# Changing a minibinder against a C-type lectin domain

Our target is a C-type lectin domain-containing protein from Percomorphaceae.

Target sequence: RTHDSLLSCNKGEPHPYLTCDRGWEQHGGKCYYFSTSGRSWEESRYFCRRRGGDLVKIDSREEQMNFVDDHFWIGLTDVREEGKWLWVDGSPLDTSLTFWSGTEPDDWKDEHPDGEDCASMGEKHGAADLKCWFDRPCNMHQSIICEKPVEIGRY

Starting binder: MEKDVSKMSYEELVEYFKELEPMAEEILKYFEENKNASPEEIKKGLDILHLILRMIRRIVDKIHKIDKEMVKEMKVLMKRIDRVVDILERRLQ

Computed backbone of the complex, before any changes:
Amino acid sequence: RTHDSLLSCNKGEPHPYLTCDRGWEQHGGKCYYFSTSGRSWEESRYFCRRRGGDLVKIDSREEQMNFVDDHFWIGLTDVREEGKWLWVDGSPLDTSLTFWSGTEPDDWKDEHPDGEDCASMGEKHGAADLKCWFDRPCNMHQSIICEKPVEIGRY
Amino acid sequence: MEKDVSKMSYEELVEYFKELEPMAEEILKYFEENKNASPEEIKKGLDILHLILRMIRRIVDKIHKIDKEMVKEMKVLMKRIDRVVDILERRLQ
Repeated sequence: RTHDSLLSCNKGEPHPYLTCDRGWEQHGGKCYYFSTSGRSWEESRYFCRRRGGDLVKIDSREEQMNFVDDHFWIGLTDVREEGKWLWVDGSPLDTSLTFWSGTEPDDWKDEHPDGEDCASMGEKHGAADLKCWFDRPCNMHQSIICEKPVEIGRY
Repeated sequence: MEKDVSKMSYEELVEYFKELEPMAEEILKYFEENKNASPEEIKKGLDILHLILRMIRRIVDKIHKIDKEMVKEMKVLMKRIDRVVDILERRLQ
């Protein structure tokens, strides 16, 4: 149930507010859905899309800071062209806003012969600069973070 | 039931998890035994299960560097909850 009765100090039109669907958690301008079930990158993307979202795209340092310190897929892959990382929305990776751990991604072909690597987030402990992304074989099983835009509610 | 974990000690966080665990288990058992639950009962169960998941995730964030064995236990419960949540969400469709 909405806050309509306490907020209706109001006789005018309903006041718009930002909202997320059941089970989604609002942070900033996005809604997030968390699952600890382990799935491949592609299965995780399907999981999110069935729920109206997609795998998370890291758009800011603040967003990078907010995630649980656990192993999650993020919506970043170079499957279309090796070494050319694209987010699930088709946008290219901004090299000024990356959080690769150590020398990642530096030699994906040795770990995945066909060069189809996917990005995951790892533990942030000991990483003051938040550099905790790893390239992983896309068929590994990782936990899932989905995102979608907040919605405007009018209750 | 939703508590602010930001100021809790390790002992308080573990105790809070031990409060949440039986609540989750009771709800999971109810829906396993009651295949005819109404959409309203399912929505209420989902609201509580999602709240419990959110709280456990915040506890894990606070203790993952302190007690990795307890975090493993918490994640086992989270996985069980996630599975039932997926089933219940499909029932609402």

All structures and outcomes here are computed, not measured, with each effect on binding reflecting how a structure prediction model judges the interface.

## Round 1

We begin with R57→E, D61→S, K68→R and D82→S, and the result is predicted to bind far worse than the starting design. Originally, the binder's R57 and K68 form salt bridges with target E25 and E123, its D61 rests against target V68, and its D82 hydrogen-bonds to target T36. Now the model cannot place the binder reliably. Putting an acid opposite E25 is one plausible cause. The starting design remains our template, meaning the best design so far.

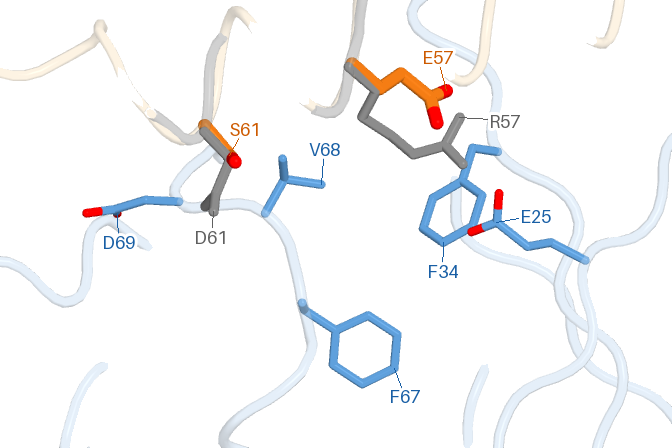
R57→E and D61→S overlaid on the earlier pose near target E25, F34 and V68, with old side chains gray, new ones orange and target residues blue. Only one of the repeated predictions is pictured each time, with dashes for its possible hydrogen bonds; the text follows the consensus of the predictions, so the two can differ.

## Round 2

Next come K43→N and H50→F, both in helix 2, which together are predicted to strengthen binding. Asparagine keeps lysine's backbone hydrogen bond with target R22 and adds further hydrogen bonding to that residue. Phenylalanine covers target G23 and Y33, as histidine does, and also reaches R22, perhaps because a nonpolar ring suits this patch. Elsewhere, binder D86 gains a salt bridge to target R39. We cannot divide the credit, and both changes enter the template.

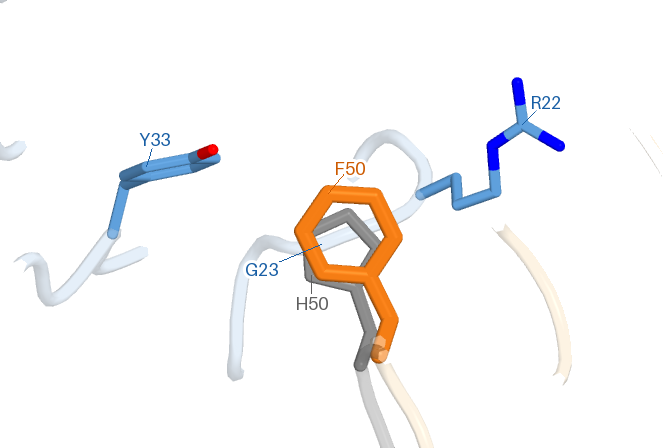
H50→F beside target R22, G23 and Y33.

## Round 3

The pair R54→E and D82→N is strongly disfavored by the calculation. In the template, binder R54 lies against target E25, and binder D82 hydrogen-bonds to target T36, including its backbone. The variant has no dependable pose. Repulsion from E25 could be responsible, as could weaker hydrogen bonds from a neutral amide. We keep neither change.

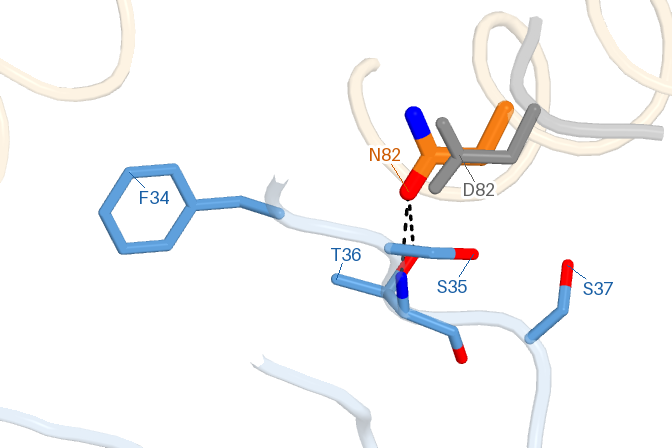
D82→N near target S35, T36 and S37.

## Round 4

With L46→W, D47→Y, R54→K and H64→R, the design is much less likely to bind, by the model. In the template, binder L46 and D47 meet target R22 through packing and a salt bridge, while the other two positions touch target E25 and D69. No convincing complex emerges afterward. Two bulky rings may crowd R22 while depriving it of an acidic partner. The template stands.

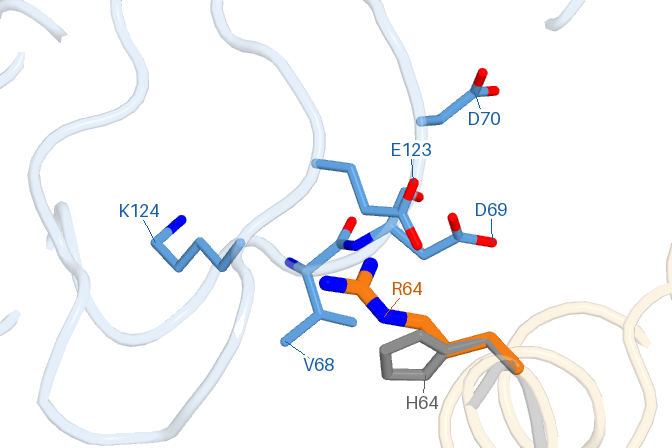
H64→R superimposed on the earlier pose near target V68, D69 and E123.

## Round 5

A single change in helix 3, R83→S, is predicted to be harmless, though it offers no clear gain. The arginine only grazes target S37, and serine makes no lasting contact, so this position appears peripheral. The template keeps R83.

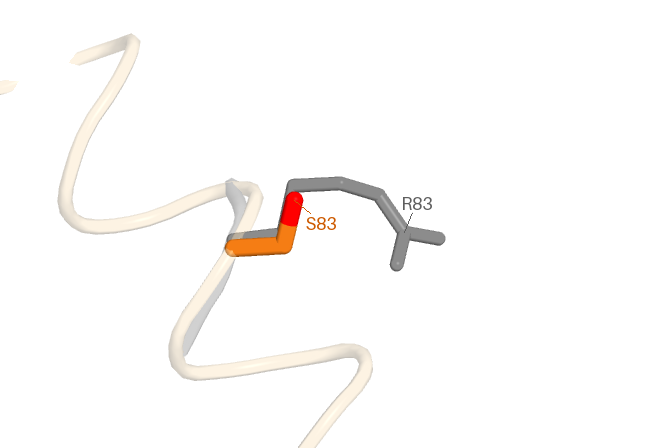
R83→S, with no target residue close enough to be drawn.

## Round 6

Now take R54→Q, R57→M, D61→E and K65→L, a set predicted to weaken binding greatly. Binder K65 only brushes the target, and D61 leans on target V68, but both arginines engage target E25. The variant's placement is uncertain, so we can only suspect that losing positive charge beside that acid matters. Nothing is carried forward.

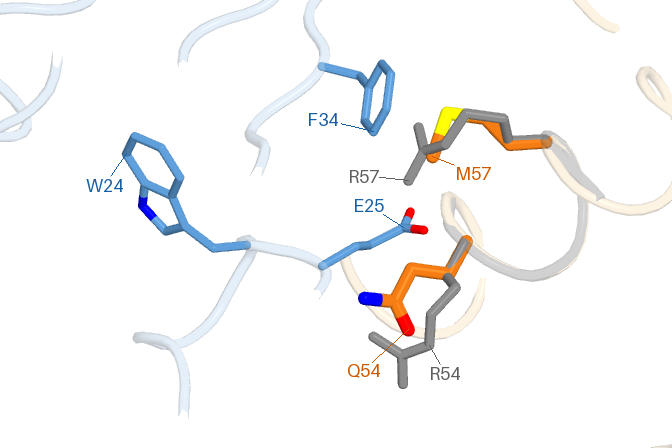
R57→M and R54→Q laid onto the earlier pose near target W24, E25 and F34.

## Round 7

On its own, D86→E in helix 3 is predicted to bind better. Aspartate forms salt bridges with target R39 and R51. Glutamate keeps R39, gives up R51, hydrogen-bonds to target S37 and lies against target F47. Binder R90 also ceases to sit near the like-charged target R50. One extra methylene seems to carry the same charge to a more suitable spot, and E86 joins the template.

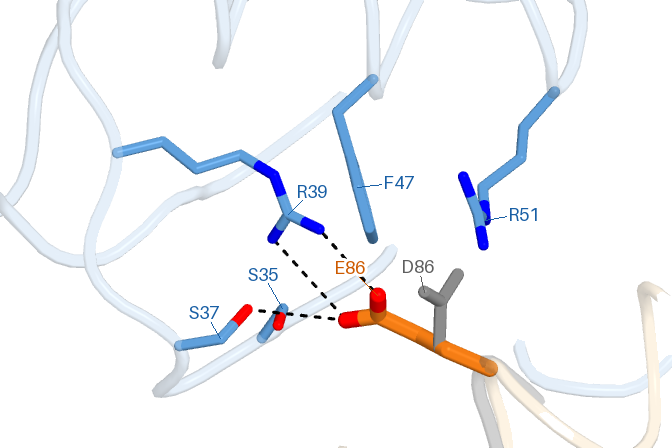
D86→E among target S37, R39, F47 and R51.

## Round 8

The calculation strongly disfavors F50→Y, R57→E, K65→R and E86→Q together. They alter the ring lying on target Y33, reverse the charge facing target E25, swap a marginal lysine and neutralize the partner of target R39. Without a trustworthy pose, disrupted salt bridges are only a reasonable guess. We stay with the template.

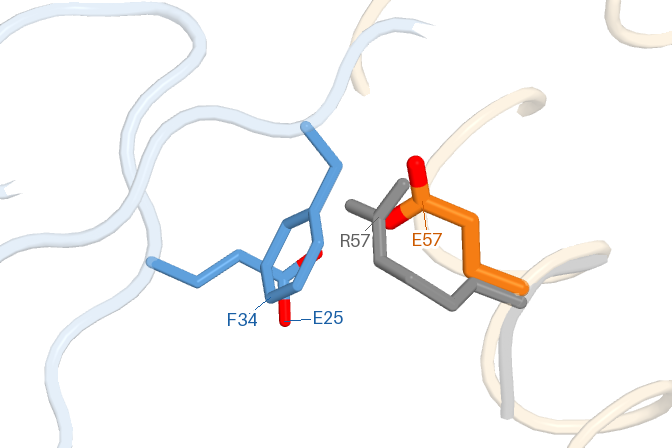
R57→E placed on the earlier pose beside target E25 and F34.

## Round 9

Combining N43→Y, R54→Q, R57→A and V85→W is predicted to be very harmful. The binder gives up the asparagine bonded to target R22 and both arginines at target E25, and it gains bulk where valine just reaches target Y33. Any of these could explain why the model finds no reliable arrangement. All four are dropped.

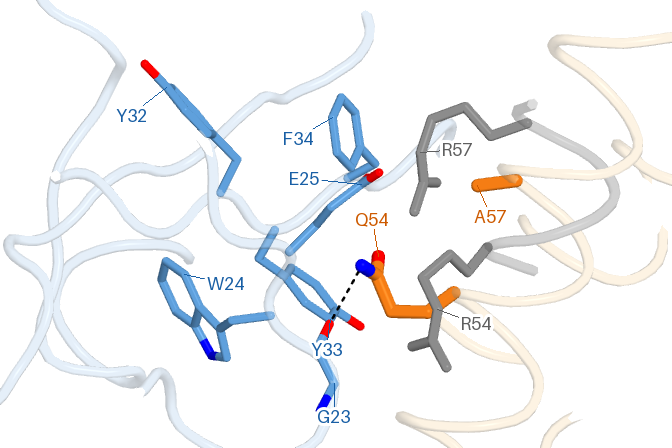
R54→Q and R57→A near target E25, Y33 and F34.

## Round 10

Here we have only N43→Q, and it is predicted to bind far worse. Asparagine hydrogen-bonds with target R22, whereas glutamine hardly meets it. A hydrogen bond gained between binder E89 and target Y33 does not compensate. Both side chains end in an amide, so the exact placement of that group probably matters. N43 stays.

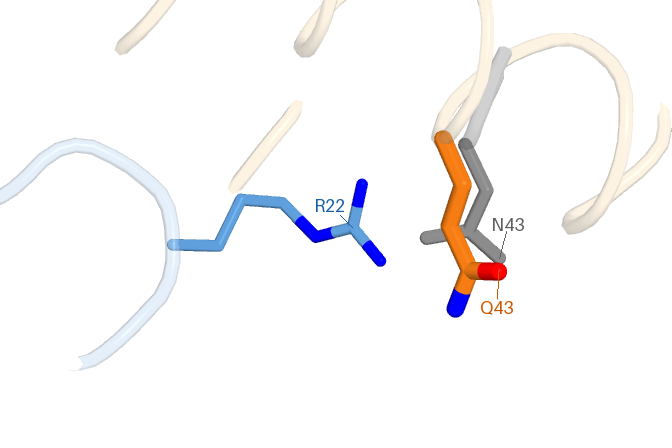
N43→Q next to target R22.

## Round 11

Two methionines, R57→M and D61→M, are predicted to weaken binding sharply. In the template, the arginine pairs with target E25 and lies along target F34, while the aspartate touches target V68. The new pose is unresolved. Methionine could supply packing but cannot form a salt bridge, which may be the trouble at position 57. The template is unchanged.

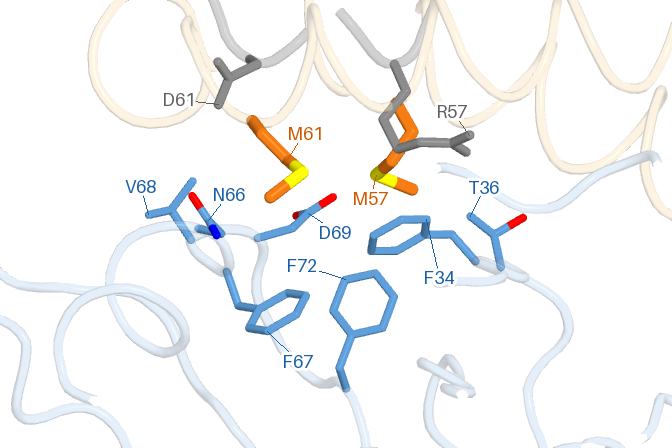
R57→M and D61→M near target F34, V68 and D69.

## Round 12

With D82→E, predicted binding is about the same. Glutamate preserves aspartate's hydrogen bonds to target T36, adds bonding to target S35 and nestles against both. Either acid seems to serve, and extra contacts need not mean a better design. We retain D82.

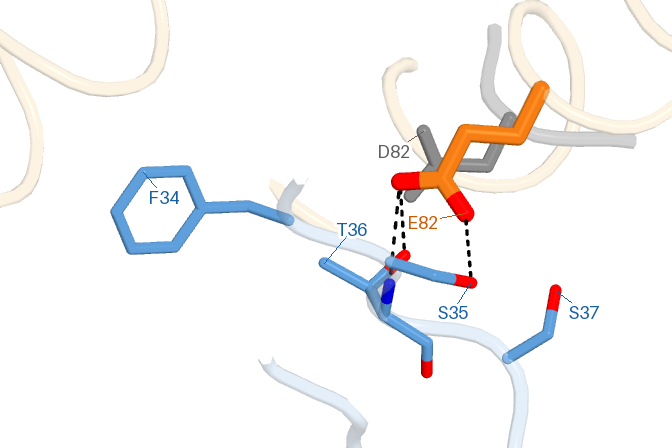
D82→E alongside target S35 and T36.

## Round 13

D47→N with V85→A makes the design far less likely to bind, by the model. Binder position 47 trades its salt bridge with target R22 for a neutral hydrogen bond, and position 85 loses its faint touch on target Y33. The missing charge looks the likelier cause, although alanine could also affect the binder's own packing. Neither change is kept.

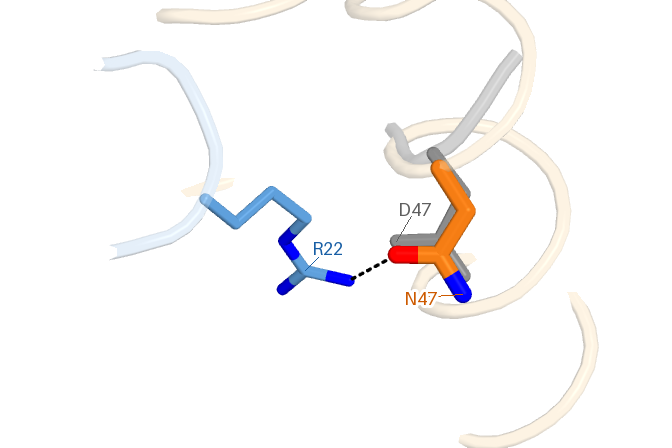
D47→N facing target R22.

## Round 14

The set K18→R, L53→K, D61→Q and K75→Y is predicted to be helpful. Binder K53 hydrogen-bonds to the backbone of target F34, where leucine has no steady contact. Binder Y75 rests on target T36 and replaces lysine's salt bridge to target D69 with a hydrogen bond. Meanwhile, binder R57 gains a salt bridge to D69, and binder M78 loses touch with T36.

The binder's Q61 still meets target V68, and its position 18, in helix 1, stays out of the interface. The new contacts suggest that positions 53 and 75 contribute, but neither is tested alone. All four changes enter the template.

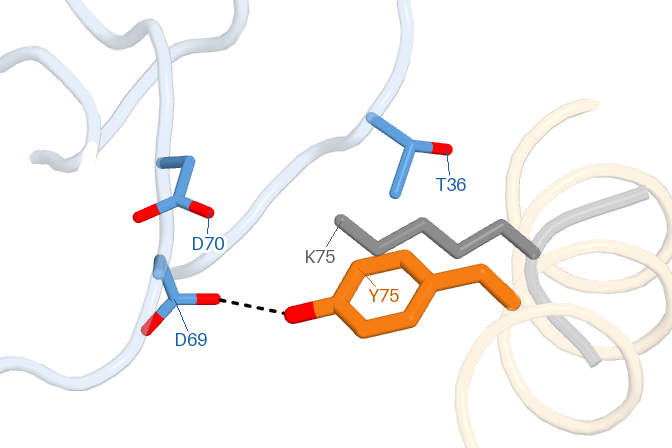
K75→Y near target T36, D69 and D70.

## Round 15

Together, D47→T, K53→L, Y75→K and E86→D are predicted to bind far worse. Threonine reduces the salt bridge with target R22 to a hydrogen bond, and leucine loses the bond to target F34. Lysine pairs with target D70 instead of meeting T36 and D69, while aspartate pairs with target R50 and R51 instead of S37 and R39. Binder R57 also loses target D69, and binder R90 again approaches target R50. The new salt bridges apparently cannot repay these costs, so the template holds.

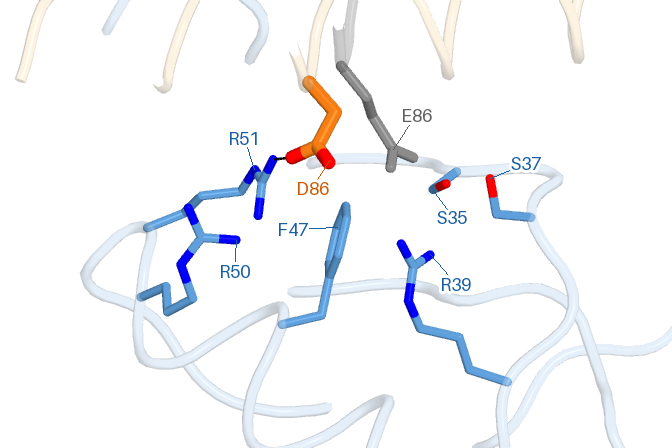
E86→D among target S37, R39, R50 and R51.

## What this target wants

The best design overall comes from round 14 and is predicted to bind far better than the start, with a confidently modelled interface. It carries K18→R, K43→N, H50→F, L53→K, D61→Q, K75→Y and D86→E.

Final binder: MEKDVSKMSYEELVEYFRELEPMAEEILKYFEENKNASPEEINKGLDILFLIKRMIRRIVQKIHKIDKEMVKEMYVLMKRIDRVVEILERRLQ

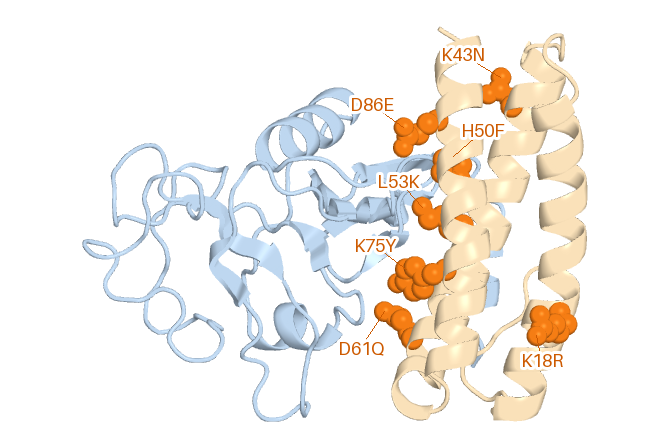
The final complex, with the target pale blue, the binder pale orange and side chains that differ from the start as orange spheres.

Along binder helix 2, the predictions favor surrounding target R22 with a short amide at 43, leucine at 46, an acid at 47 and phenylalanine at 50, which also covers target Y33. Farther along, they favor positive side chains: lysine at 53 for the backbone of target F34, and arginines at 54 and 57 for target E25, with the latter also reaching target D69.

Along helix 3, they favor tyrosine at 75 by target T36 and D69, either acid at 82 for T36, and glutamate at 86 for target S37 and R39. Binder K68 and E89 retain salt bridges to target E123 and R51.

The predictions argue against glutamine at binder position 43, and against neutralizing 47 or 82 or replacing the arginines at 54 and 57. Those latter warnings rest on combined changes. The cleanest evidence comes from two single changes: one added methylene is favored at 86 and strongly disfavored at 43, so reach appears to matter alongside chemistry.